Antibody replacements against Bacteroides Cas2

The surface this antibody Fv covers on the CRISPR-associated endonuclease Cas2 from Bacteroides includes a highly charged helical stretch, strands bearing several hydrophobic side chains, and neighbouring loops. All structures and binding outcomes here are computed, not measured.

Target: MSKKKKFYVVVYDIRADRSRDKVSKLLEKYGIRVNYSVFECLFTEKQLLSVQEKVDKIINKRCDAVIYYHICLDCYTKIIYQPRRIVSPKLVDVV

Starting antibody: VH: DVQLQESGPSLVKPSQTLSLTCSVTGDSIDDFPLSWIRKFPGNRLEYMGYVFNEILLHYNPSLKSRISITRDTSKNQYYLDLNSVTTEDTATYYCANINQGYWGQGTLVTVSA VL: DIVLTQSPATLSVTPGNSVSLSCRASQSIRRLLHWYQQKSHESPRLLIKFALFLESGIPSRFSGSGSGTDFTLSINSVETEDFGMYFCQQGVGRLTTFGGGTKLEIK

Backbone model:
Amino acid sequence: MSKKKKFYVVVYDIRADRSRDKVSKLLEKYGIRVNYSVFECLFTEKQLLSVQEKVDKIINKRCDAVIYYHICLDCYTKIIYQPRRIVSPKLVDVV
Amino acid sequence: DVQLQESGPSLVKPSQTLSLTCSVTGDSIDDFPLSWIRKFPGNRLEYMGYVFNEILLHYNPSLKSRISITRDTSKNQYYLDLNSVTTEDTATYYCANINQGYWGQGTLVTVSA
Amino acid sequence: DIVLTQSPATLSVTPGNSVSLSCRASQSIRRLLHWYQQKSHESPRLLIKFALFLESGIPSRFSGSGSGTDFTLSINSVETEDFGMYFCQQGVGRLTTFGGGTKLEIK
């Protein structure tokens, strides 16, 4: 599998507090929280599959949802943060 | 067994750049997000910045463009540069993987003429 | 910015007694509040995540409660190794901040 990391915005709606905390703790290994239910993460393909497998075991599939938005590097540089966030110069140069 | 160790000069003159190294053992920094935190005299803690890979980066706005966090994966090290220091930057500096609760021992840096 | 206010600034206690330490957030942070212990000449040590979740290796005499703006760290039957500084930290988004700390000292 590819070792190249890709940028994801992960958004979740999880009702049970314990399940939400477990998913949050899992996502913290791969990224940074940007809102109550939103993380910015970097995953290799293998890491993403592993995270999805673990999330599947945690959530209640009847009422919970987790969405993984893959954001291309060009699109990442166009994300608007309010208030403004200082982004890495190296990421901007890679696009 | 993951360990973090800060290193660098203990004394820096005003207007110079404070440069510190965080050495990580027991894990590869490829997947090891790192934060820098400092503790001022009087026990106040300040979060300075977070970096995961060269892609996910967040600096405390209070430090504006003075701060730079970089890494060298071949040496398994992260680096802190803080430009244009003043005596108000005197603090104990910690590197940490704050999400997993790993902290270095801290290094005291005094900014004095 | 989210301001965390810890009270009291200093708490004197006889070992064996129980104590509660307060952390108040300037706006709701739900349960995104973490507790640290820092003893003299040591690094901060994570005790509790998400207001309630006791970290591995932390004694069960520590517990956390609260949601929204008001949070409490409780120590049931304080032991001599518990004396030191206690900090709360909010984990909401990119502006992570710490409280001013509570010093727990022997009475």
């Amino acid at each position: 599998m590819s070792k190249k990391k890709k940028f994801y915005v992960v958004v979740y709606d999880i009702r049970a507090d314990r399940s939400r905390d477990k998913v949050s703790k899992l996502l913290e290994k791969y990224g940074i929280r940007v809102n109550y239910s939103v993380f910015e993460c970097l995953f290799t393909e293998k890491q993403l599959l592993s995270v999805q497998e673990k999330v599947d075991k945690i959530i209640n599939k009847r009422c919970d949802a987790v969405i993984y938005y893959h954001i291309c590097l060009d699109c990442y540089t166009k994300i608007i943060y309010q208030p403004r966030r200082i982004v890495s110069p190296k990421l901007v140069d890679v696009v | 067994d993951v360990q973090l160790q800060e290193s660098g000069p203990s004394l820096v003159k005003p207007s110079q750049t404070l440069s510190l190294t965080c050495s990580v053992t027991g894990d590869s920094i490829d997947d090891f997000p790192l934060s820098w935190i400092r503790k001022f005299p009087g026990n106040r803690l300040e979060y300075m910045g977070y970096v995961f890979n060269e892609i996910l980066l967040h600096y405390n706005p209070s430090l504006k463009s003075r701060i730079s966090i970089t890494r060298d994966t071949s040496k398994n090290q992260y680096y802190l540069d803080l430009n244009s220091v003043t005596t108000e930057d005197t603090a104990t500096y910690y590197c940490a993987n704050i999400n997993q609760g790993y902290w270095g021992q801290g290094t005291l840096v005094t900014v004095s003429a | 910015d989210i301001v965390l206010t810890q009270s009291p600034a200093t708490l004197s206690v006889t070992p064996g007694n129980s104590v509660s330490l307060s952390c108040r957030a300037s706006q709701s942070i739900r349960r995104l509040l973490h507790w640290y212990q820092q003893k003299s000449h040591e690094s901060p040590r994570l005790l509790i995540k998400f207001a309630l979740f006791l970290e591995s290796g932390i004694p069960s005499r520590f517990s956390g409660s609260g949601s929204g703006t008001d949070f409490t760290l409780s120590i049931n039957s304080v032991e001599t190794e518990d004396f030191g500084m206690y900090f709360c930290q909010q984990g909401v988004g990119r502006l992570t901040t710490f409280g001013g700390g509570t010093k727990l000292e022997i009475k």

Numbering runs sequentially along each chain. Antibody residues are marked heavy or light, and all others belong to the target. The starting antibody is the first running best.

1. Q: Does heavy Asp31→Asn + heavy Phe52→Ile + light Gly91→His improve affinity? The starting antibody has no reliable placement on Cas2, so the old contacts are unknown. A: No, predicted affinity drops. The mutant cannot be placed either, leaving no contacts to explain the loss.

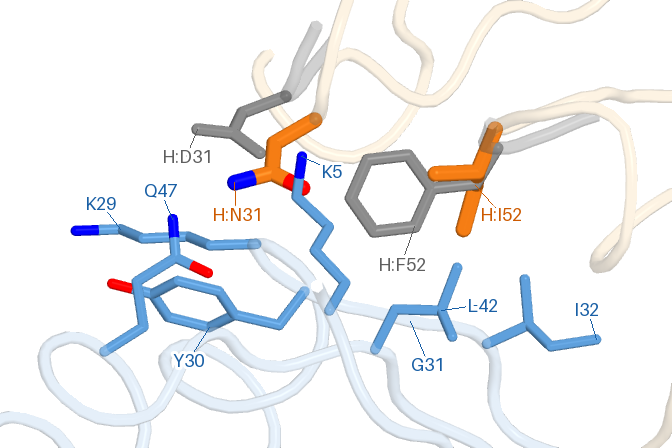
Heavy Phe52→Ile and heavy Asp31→Asn near Lys5, Tyr30 and Leu42, with old side chains gray, new ones orange and target residues blue. Dashes in these pictures mark polar contacts in a single prediction; only those that persist from model to model count as bonds in the text.

2. Q: With the old contacts again unknown, is heavy Glu54→Asp + light Arg31→Asn a weaker or stronger partner? A: Stronger, the prediction suggests, and it becomes the running best. The antibody now takes a defined position, where light Asn31 hydrogen-bonds to Asp21 and heavy Asp54 makes no lasting contact. Neither replacement can be credited alone.

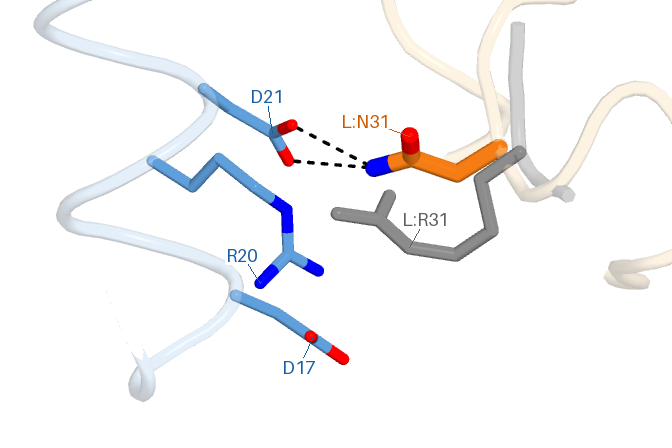
Light Arg31→Asn beside Asp17, Arg20 and Asp21.

3. Q: What happens to binding with light Leu95→Phe, at a position with no consistent target contact? A: Predicted binding deteriorates sharply, and the placement becomes uncertain. No lost contact accounts for this, though the larger ring might disturb the third light-chain loop.

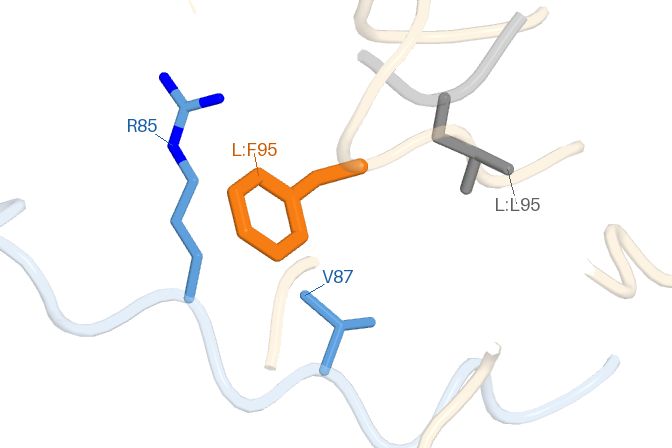
Light Leu95→Phe near Arg85 and Val87.

4. Q: Does light Arg30→Trp + light Phe50→Glu + light Arg94→Leu weaken or strengthen the grip? Light Arg30 rests on Tyr36 near the like-charged Arg20, and light Phe50 lies against Asp21, Ser24 and Lys25. Light Arg94 touches Ile32 and Val34, hydrogen-bonds to Tyr81 and forms a salt bridge with Glu40. A: It weakens the modelled grip. Light Trp30 still meets Tyr36. Light Glu50 bonds to Ser24 and Arg33 but sits near the acidic Asp21 and Glu28, while light Leu94 touches Ile32 and Arg85 without bridging Glu40. Contacts elsewhere with Lys5, Tyr36 and Asp21 disappear. Repulsion and the lost bridge may both contribute.

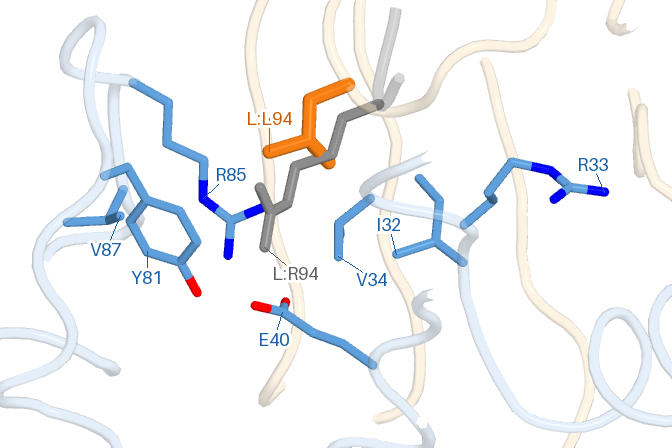
Light Arg94→Leu among Ile32, Val34, Glu40, Tyr81 and Arg85.

5. Q: Does heavy Phe52→Ile alone improve affinity? The ring nestles against Lys5, Tyr30, Gly31 and Leu42. A: No, predicted affinity drops steeply, and no dependable complex emerges. A smaller, branched side chain probably cannot cover this patch as a flat ring does.

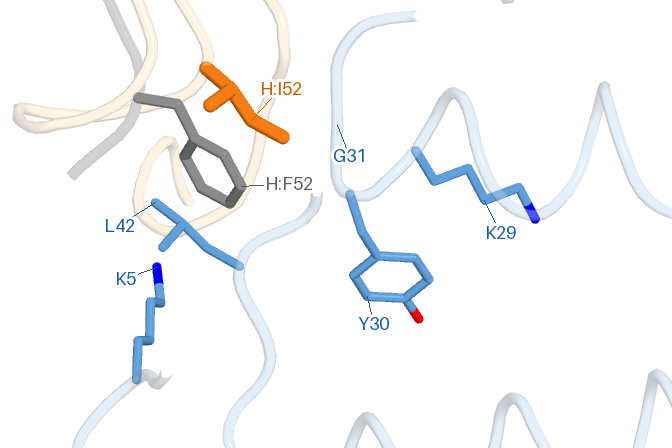
Heavy Phe52→Ile beside Lys5, Tyr30, Gly31 and Leu42.

6. Q: Is heavy Asp31→Asn + heavy Asn99→Leu + light Leu32→Gln a weaker or stronger partner? Heavy Asp31 forms a salt bridge with Lys5 and a hydrogen bond with Gln47, heavy Asn99 touches Glu28, and light Leu32 lies on Arg33 and Tyr36. A: Much weaker, by prediction, with no settled placement. Putting leucine beside an acid, or making a packing residue polar, could be costly, but the effects cannot be separated.

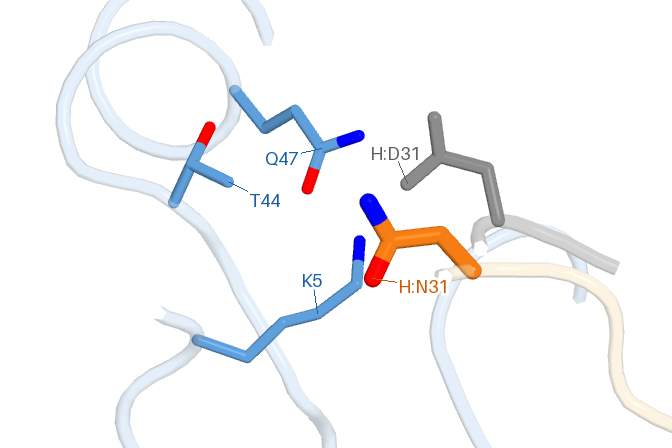
Heavy Asp31→Asn, overlaid on the earlier pose, near Lys5, Thr44 and Gln47.

7. Q: What happens to binding with heavy Asp30→Ser + light Ile29→Phe? The old residues only graze Lys5 and Tyr36, respectively. A: Computed binding deteriorates badly, and the antibody's position becomes unclear. Such faint contacts do not explain it; light Ile29 may instead support its own loop.

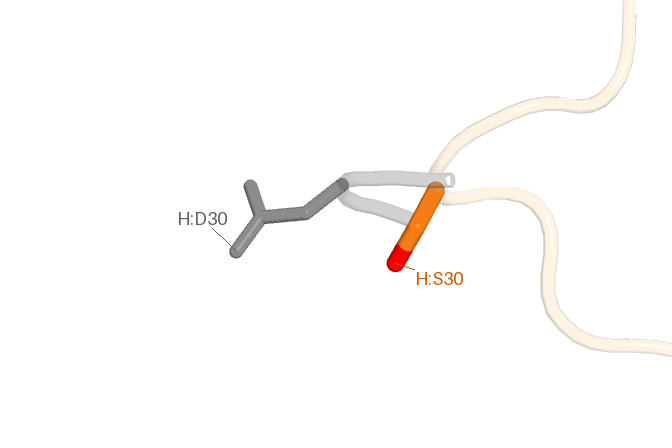
Heavy Asp30→Ser, with no target residue close enough to draw.

8. Q: Does heavy Leu57→Lys + light Phe50→Ile weaken or strengthen the grip? Heavy Leu57 leans on Lys90, and light Phe50 covers Asp21, Ser24 and Lys25. A: It greatly weakens the predicted grip, leaving no trustworthy complex. The new lysine may repel Lys90, and isoleucine may cover the helix less well than a ring.

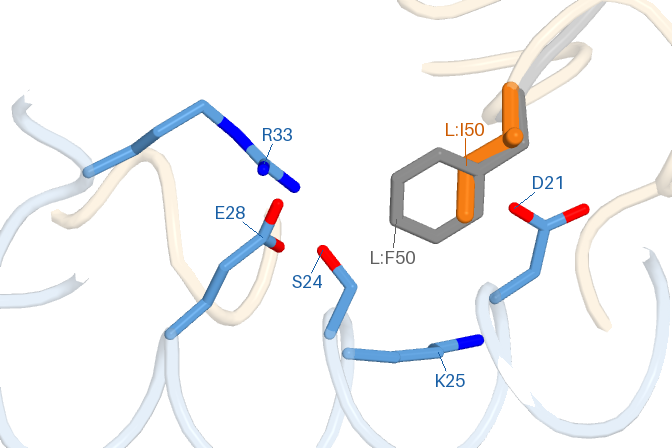
Light Phe50→Ile, overlaid on the earlier pose, beside Asp21, Ser24 and Lys25.

9. Q: Does heavy Leu57→Val, which shortens the side chain touching Lys90, improve affinity? A: No, predicted affinity is about steady, and the running best keeps leucine. Heavy Val57 meets Ser88 instead, and heavy Asn53 loses contact with Lys5. The position seems to tolerate a smaller hydrophobic residue.

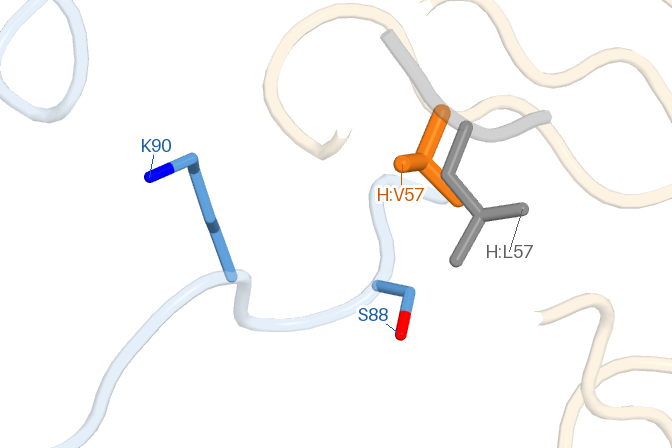
Heavy Leu57→Val near Ser88 and Lys90.

10. Q: Is heavy Asp31→Asn + light Asn31→Arg + light Phe53→Tyr a weaker or stronger partner? Heavy Asp31 bonds to Lys5 and Gln47, light Asn31 bonds to Asp21, and light Phe53 rests on Arg18. A: Stronger, as modelled, and all three are carried forward. Heavy Asn31 hydrogen-bonds to Lys5 and Gln47, light Arg31 forms salt bridges with Asp17 and Asp21, and light Tyr53 hydrogen-bonds to Asp21. Fuller pairing with these acids plausibly helps. However, mutant 2 improved while removing this same arginine, so its value may depend on the accompanying replacements.

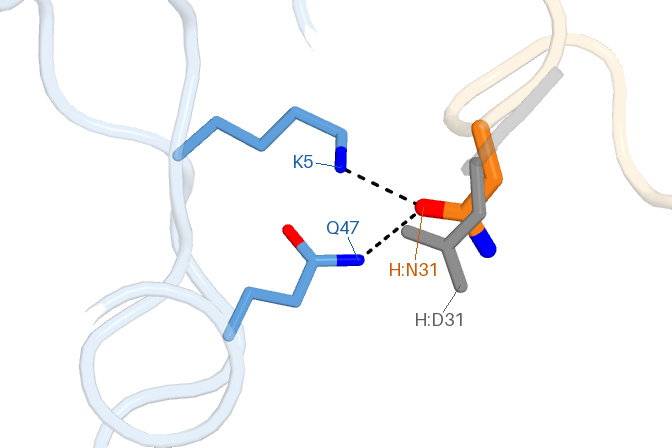
Heavy Asp31→Asn beside Lys5 and Gln47.

11. Q: What happens to binding with light Arg94→Asn? The arginine runs along Ile32, Val34 and Tyr81 and pairs with Glu40. A: Binding is predicted to deteriorate. Light Asn94 touches only Ile86. Elsewhere, heavy Leu57 gains Ser88 and light Tyr53 gains Arg18, while heavy Phe52 loses Lys5. Like leucine earlier, asparagine probably lacks the reach and charge this site favors.

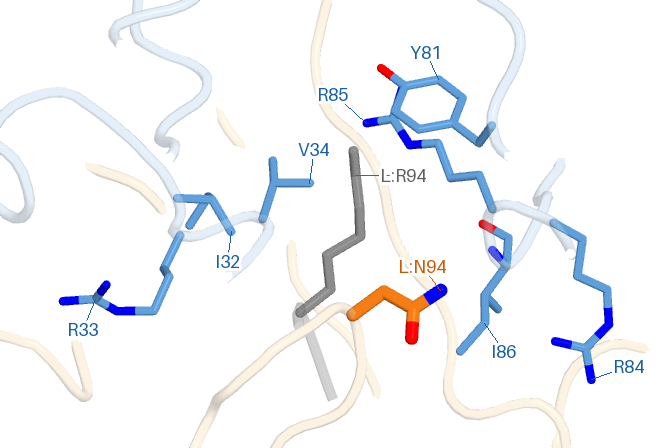
Light Arg94→Asn among Ile32, Val34, Tyr81 and Ile86.

12. Q: Does heavy Leu56→Arg + light Arg31→Thr weaken or strengthen the grip? Heavy Leu56 sits against Phe7, Glu40 and Leu42, and light Arg31 bridges Asp17 and Asp21. A: It weakens the computed grip severely, and the mutant cannot be reliably placed. Arginine may fit the partly hydrophobic patch poorly despite Glu40, and threonine cannot form salt bridges.

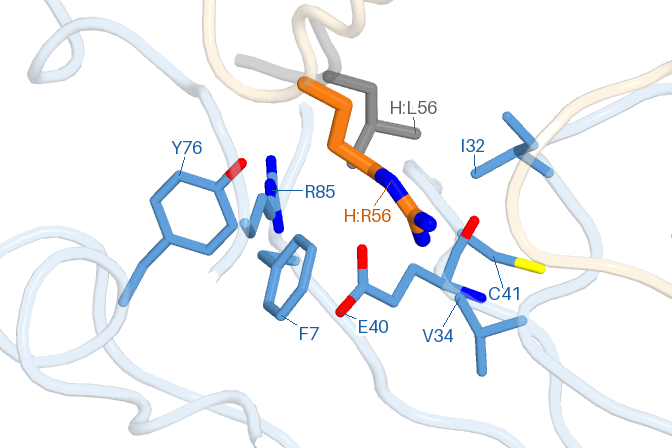
Heavy Leu56→Arg, overlaid on the earlier pose, near Phe7, Ile32 and Glu40.

13. Q: Does heavy Asn99→Ser + light Ile29→Tyr improve affinity? Heavy Asn99 contacts Glu28, while light Ile29 just brushes Tyr36. A: No, predicted affinity falls a long way, with no clear binding position. Serine may be too short, or the ring too bulky for the loop. This echoes mutants 6 and 7, though neither position is tested alone.

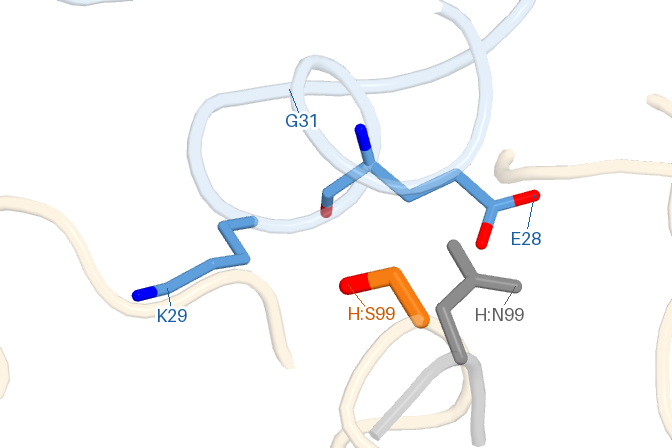
Heavy Asn99→Ser, overlaid on the earlier pose, beside Glu28, Lys29 and Gly31.

14. Q: Is heavy Ile55→Tyr + heavy His58→Lys a weaker or stronger partner? Heavy Ile55 presses on Leu42 and Tyr76, and heavy His58 skims Val87. A: Far weaker, the prediction indicates, and the complex is unresolved. Tyrosine may crowd a snug hydrophobic site, although the added charge could also matter.

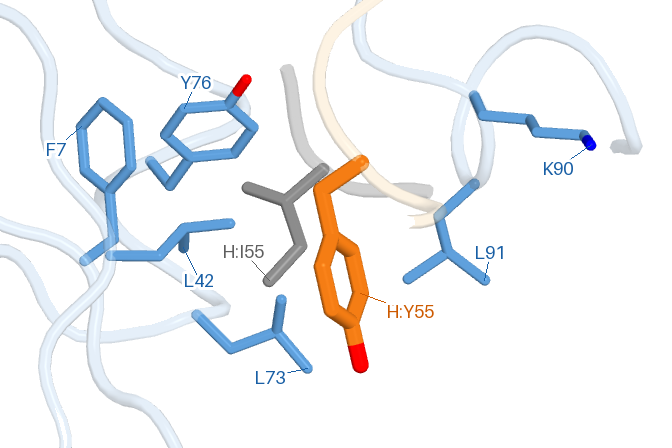
Heavy Ile55→Tyr among Phe7, Leu42, Leu73 and Tyr76.

15. Q: What happens to binding with heavy Ile55→Leu + light Leu32→Val? The first position meets Leu42 and Tyr76, the second Arg33 and Tyr36. A: Modelled binding deteriorates greatly, and the antibody shifts. Heavy Leu55 keeps both partners and adds a backbone hydrogen bond to Tyr76, but light Val32 loses Tyr36. Heavy Asn31 and heavy Phe52 lose their interactions with Lys5, and light Arg94 its bridge to Glu40. Shape appears to matter even when hydrophobic character is preserved.

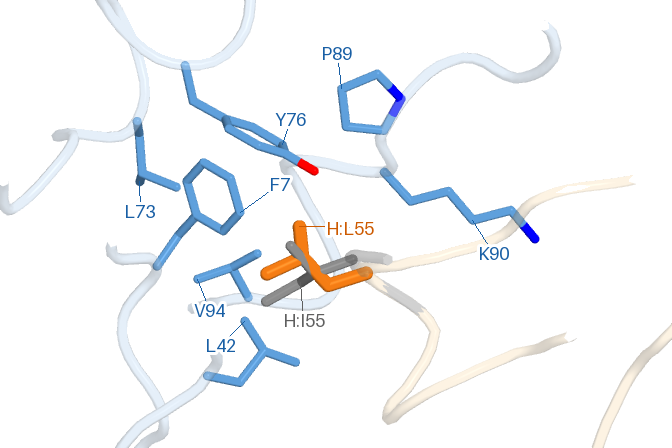
Heavy Ile55→Leu near Phe7, Leu42 and Tyr76.

16. Q: Does heavy Tyr59→Asn weaken or strengthen the grip, given that the tyrosine scarcely reaches Ile86? A: It weakens the predicted grip drastically, leaving the placement in doubt. That marginal contact does not explain the loss; the ring may brace the antibody itself.

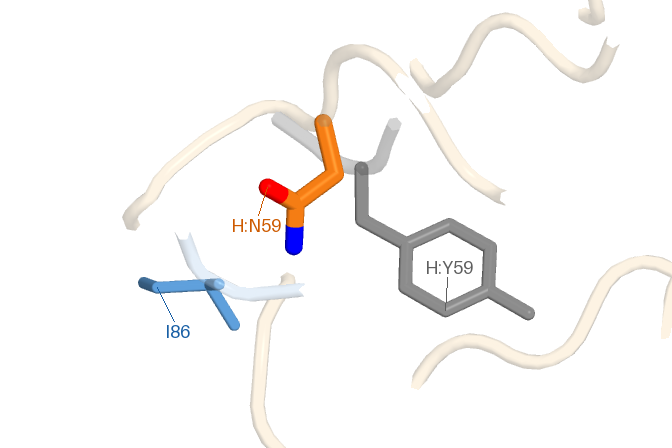
Heavy Tyr59→Asn, overlaid on the earlier pose, near Ile86.

17. Q: Does heavy Asp30→Gln + heavy Pro33→Ala + light Arg31→Phe improve affinity? Heavy Asp30 has a backbone hydrogen bond to Lys5, heavy Pro33 grazes Lys29, and light Arg31 pairs with Asp17 and Asp21. A: No, computed affinity plunges, and no convincing complex forms. Phenylalanine offers the acids neither the charge of arginine nor the hydrogen bond of asparagine, and removing proline may loosen the heavy-chain loop.

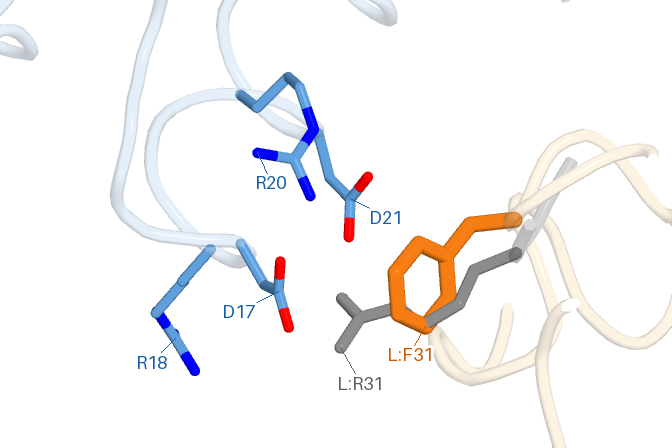
Light Arg31→Phe, overlaid on the earlier pose, beside Asp17, Arg18, Arg20 and Asp21.

18. Q: Is light Glu55→Met a weaker or stronger partner? The glutamate forms a salt bridge with Lys25. A: Stronger, by prediction, and it becomes the running best. Light Met55 has no persistent target contact, and heavy Phe52 loses Lys5, so the contacts do not explain the gain. Removing a negative charge near a helix that carries several acids might help.

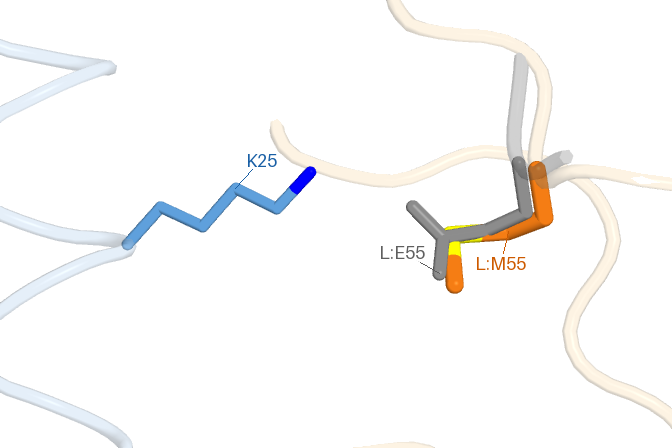
Light Glu55→Met near Lys25.

Mutant 18 is the overall best and is predicted to bind far better than the start. It carries heavy Asp31→Asn + heavy Glu54→Asp + light Phe53→Tyr + light Glu55→Met, with light Arg31 restored.

Final antibody: VH: DVQLQESGPSLVKPSQTLSLTCSVTGDSIDNFPLSWIRKFPGNRLEYMGYVFNDILLHYNPSLKSRISITRDTSKNQYYLDLNSVTTEDTATYYCANINQGYWGQGTLVTVSA VL: DIVLTQSPATLSVTPGNSVSLSCRASQSIRRLLHWYQQKSHESPRLLIKFALYLMSGIPSRFSGSGSGTDFTLSINSVETEDFGMYFCQQGVGRLTTFGGGTKLEIK

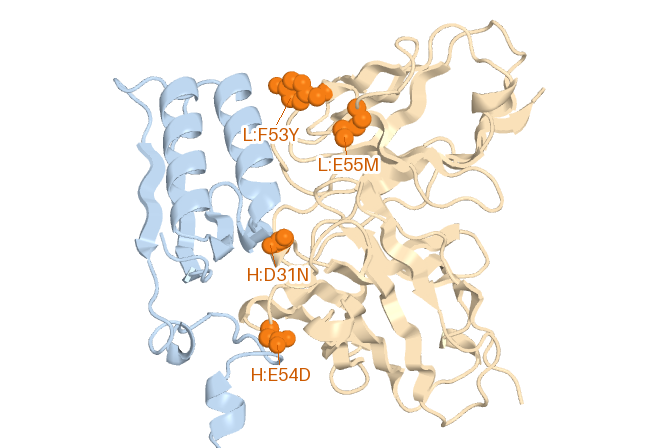
The whole final complex, with the target pale blue, the antibody pale orange and side chains that differ from the start as orange spheres.

On the target's strands, the predictions favor closely fitted hydrophobic residues: a ring at heavy 52 against Tyr30, Gly31 and Leu42, heavy Ile55 against Leu42 and Tyr76, and heavy Leu56 against Phe7. They also favor the long, positive light Arg94 reaching Glu40. Single replacements support heavy Phe52 and light Arg94, whereas the other two are tested only in combinations.

Along the helix, again judging from combinations, they favor light Arg31 and light Tyr53 as donors to the acidic Asp17 and Asp21 patch, a ring at light 50, and heavy Asn99, which in the final model hydrogen-bonds to the backbone of Glu28 and Gly31. Elsewhere, light Leu32 covers Tyr36 and heavy Asn31 bonds to Lys5. Methionine is preferred to glutamate at light 55, and heavy 57 accepts leucine or valine.

The predictions argue against enlarging light Leu95 to phenylalanine or shrinking heavy Tyr59 to asparagine, even though neither makes much contact. Less certainly, they disfavor an acid at light 50, rings at light 29 and new positive charges at heavy 56 to 58.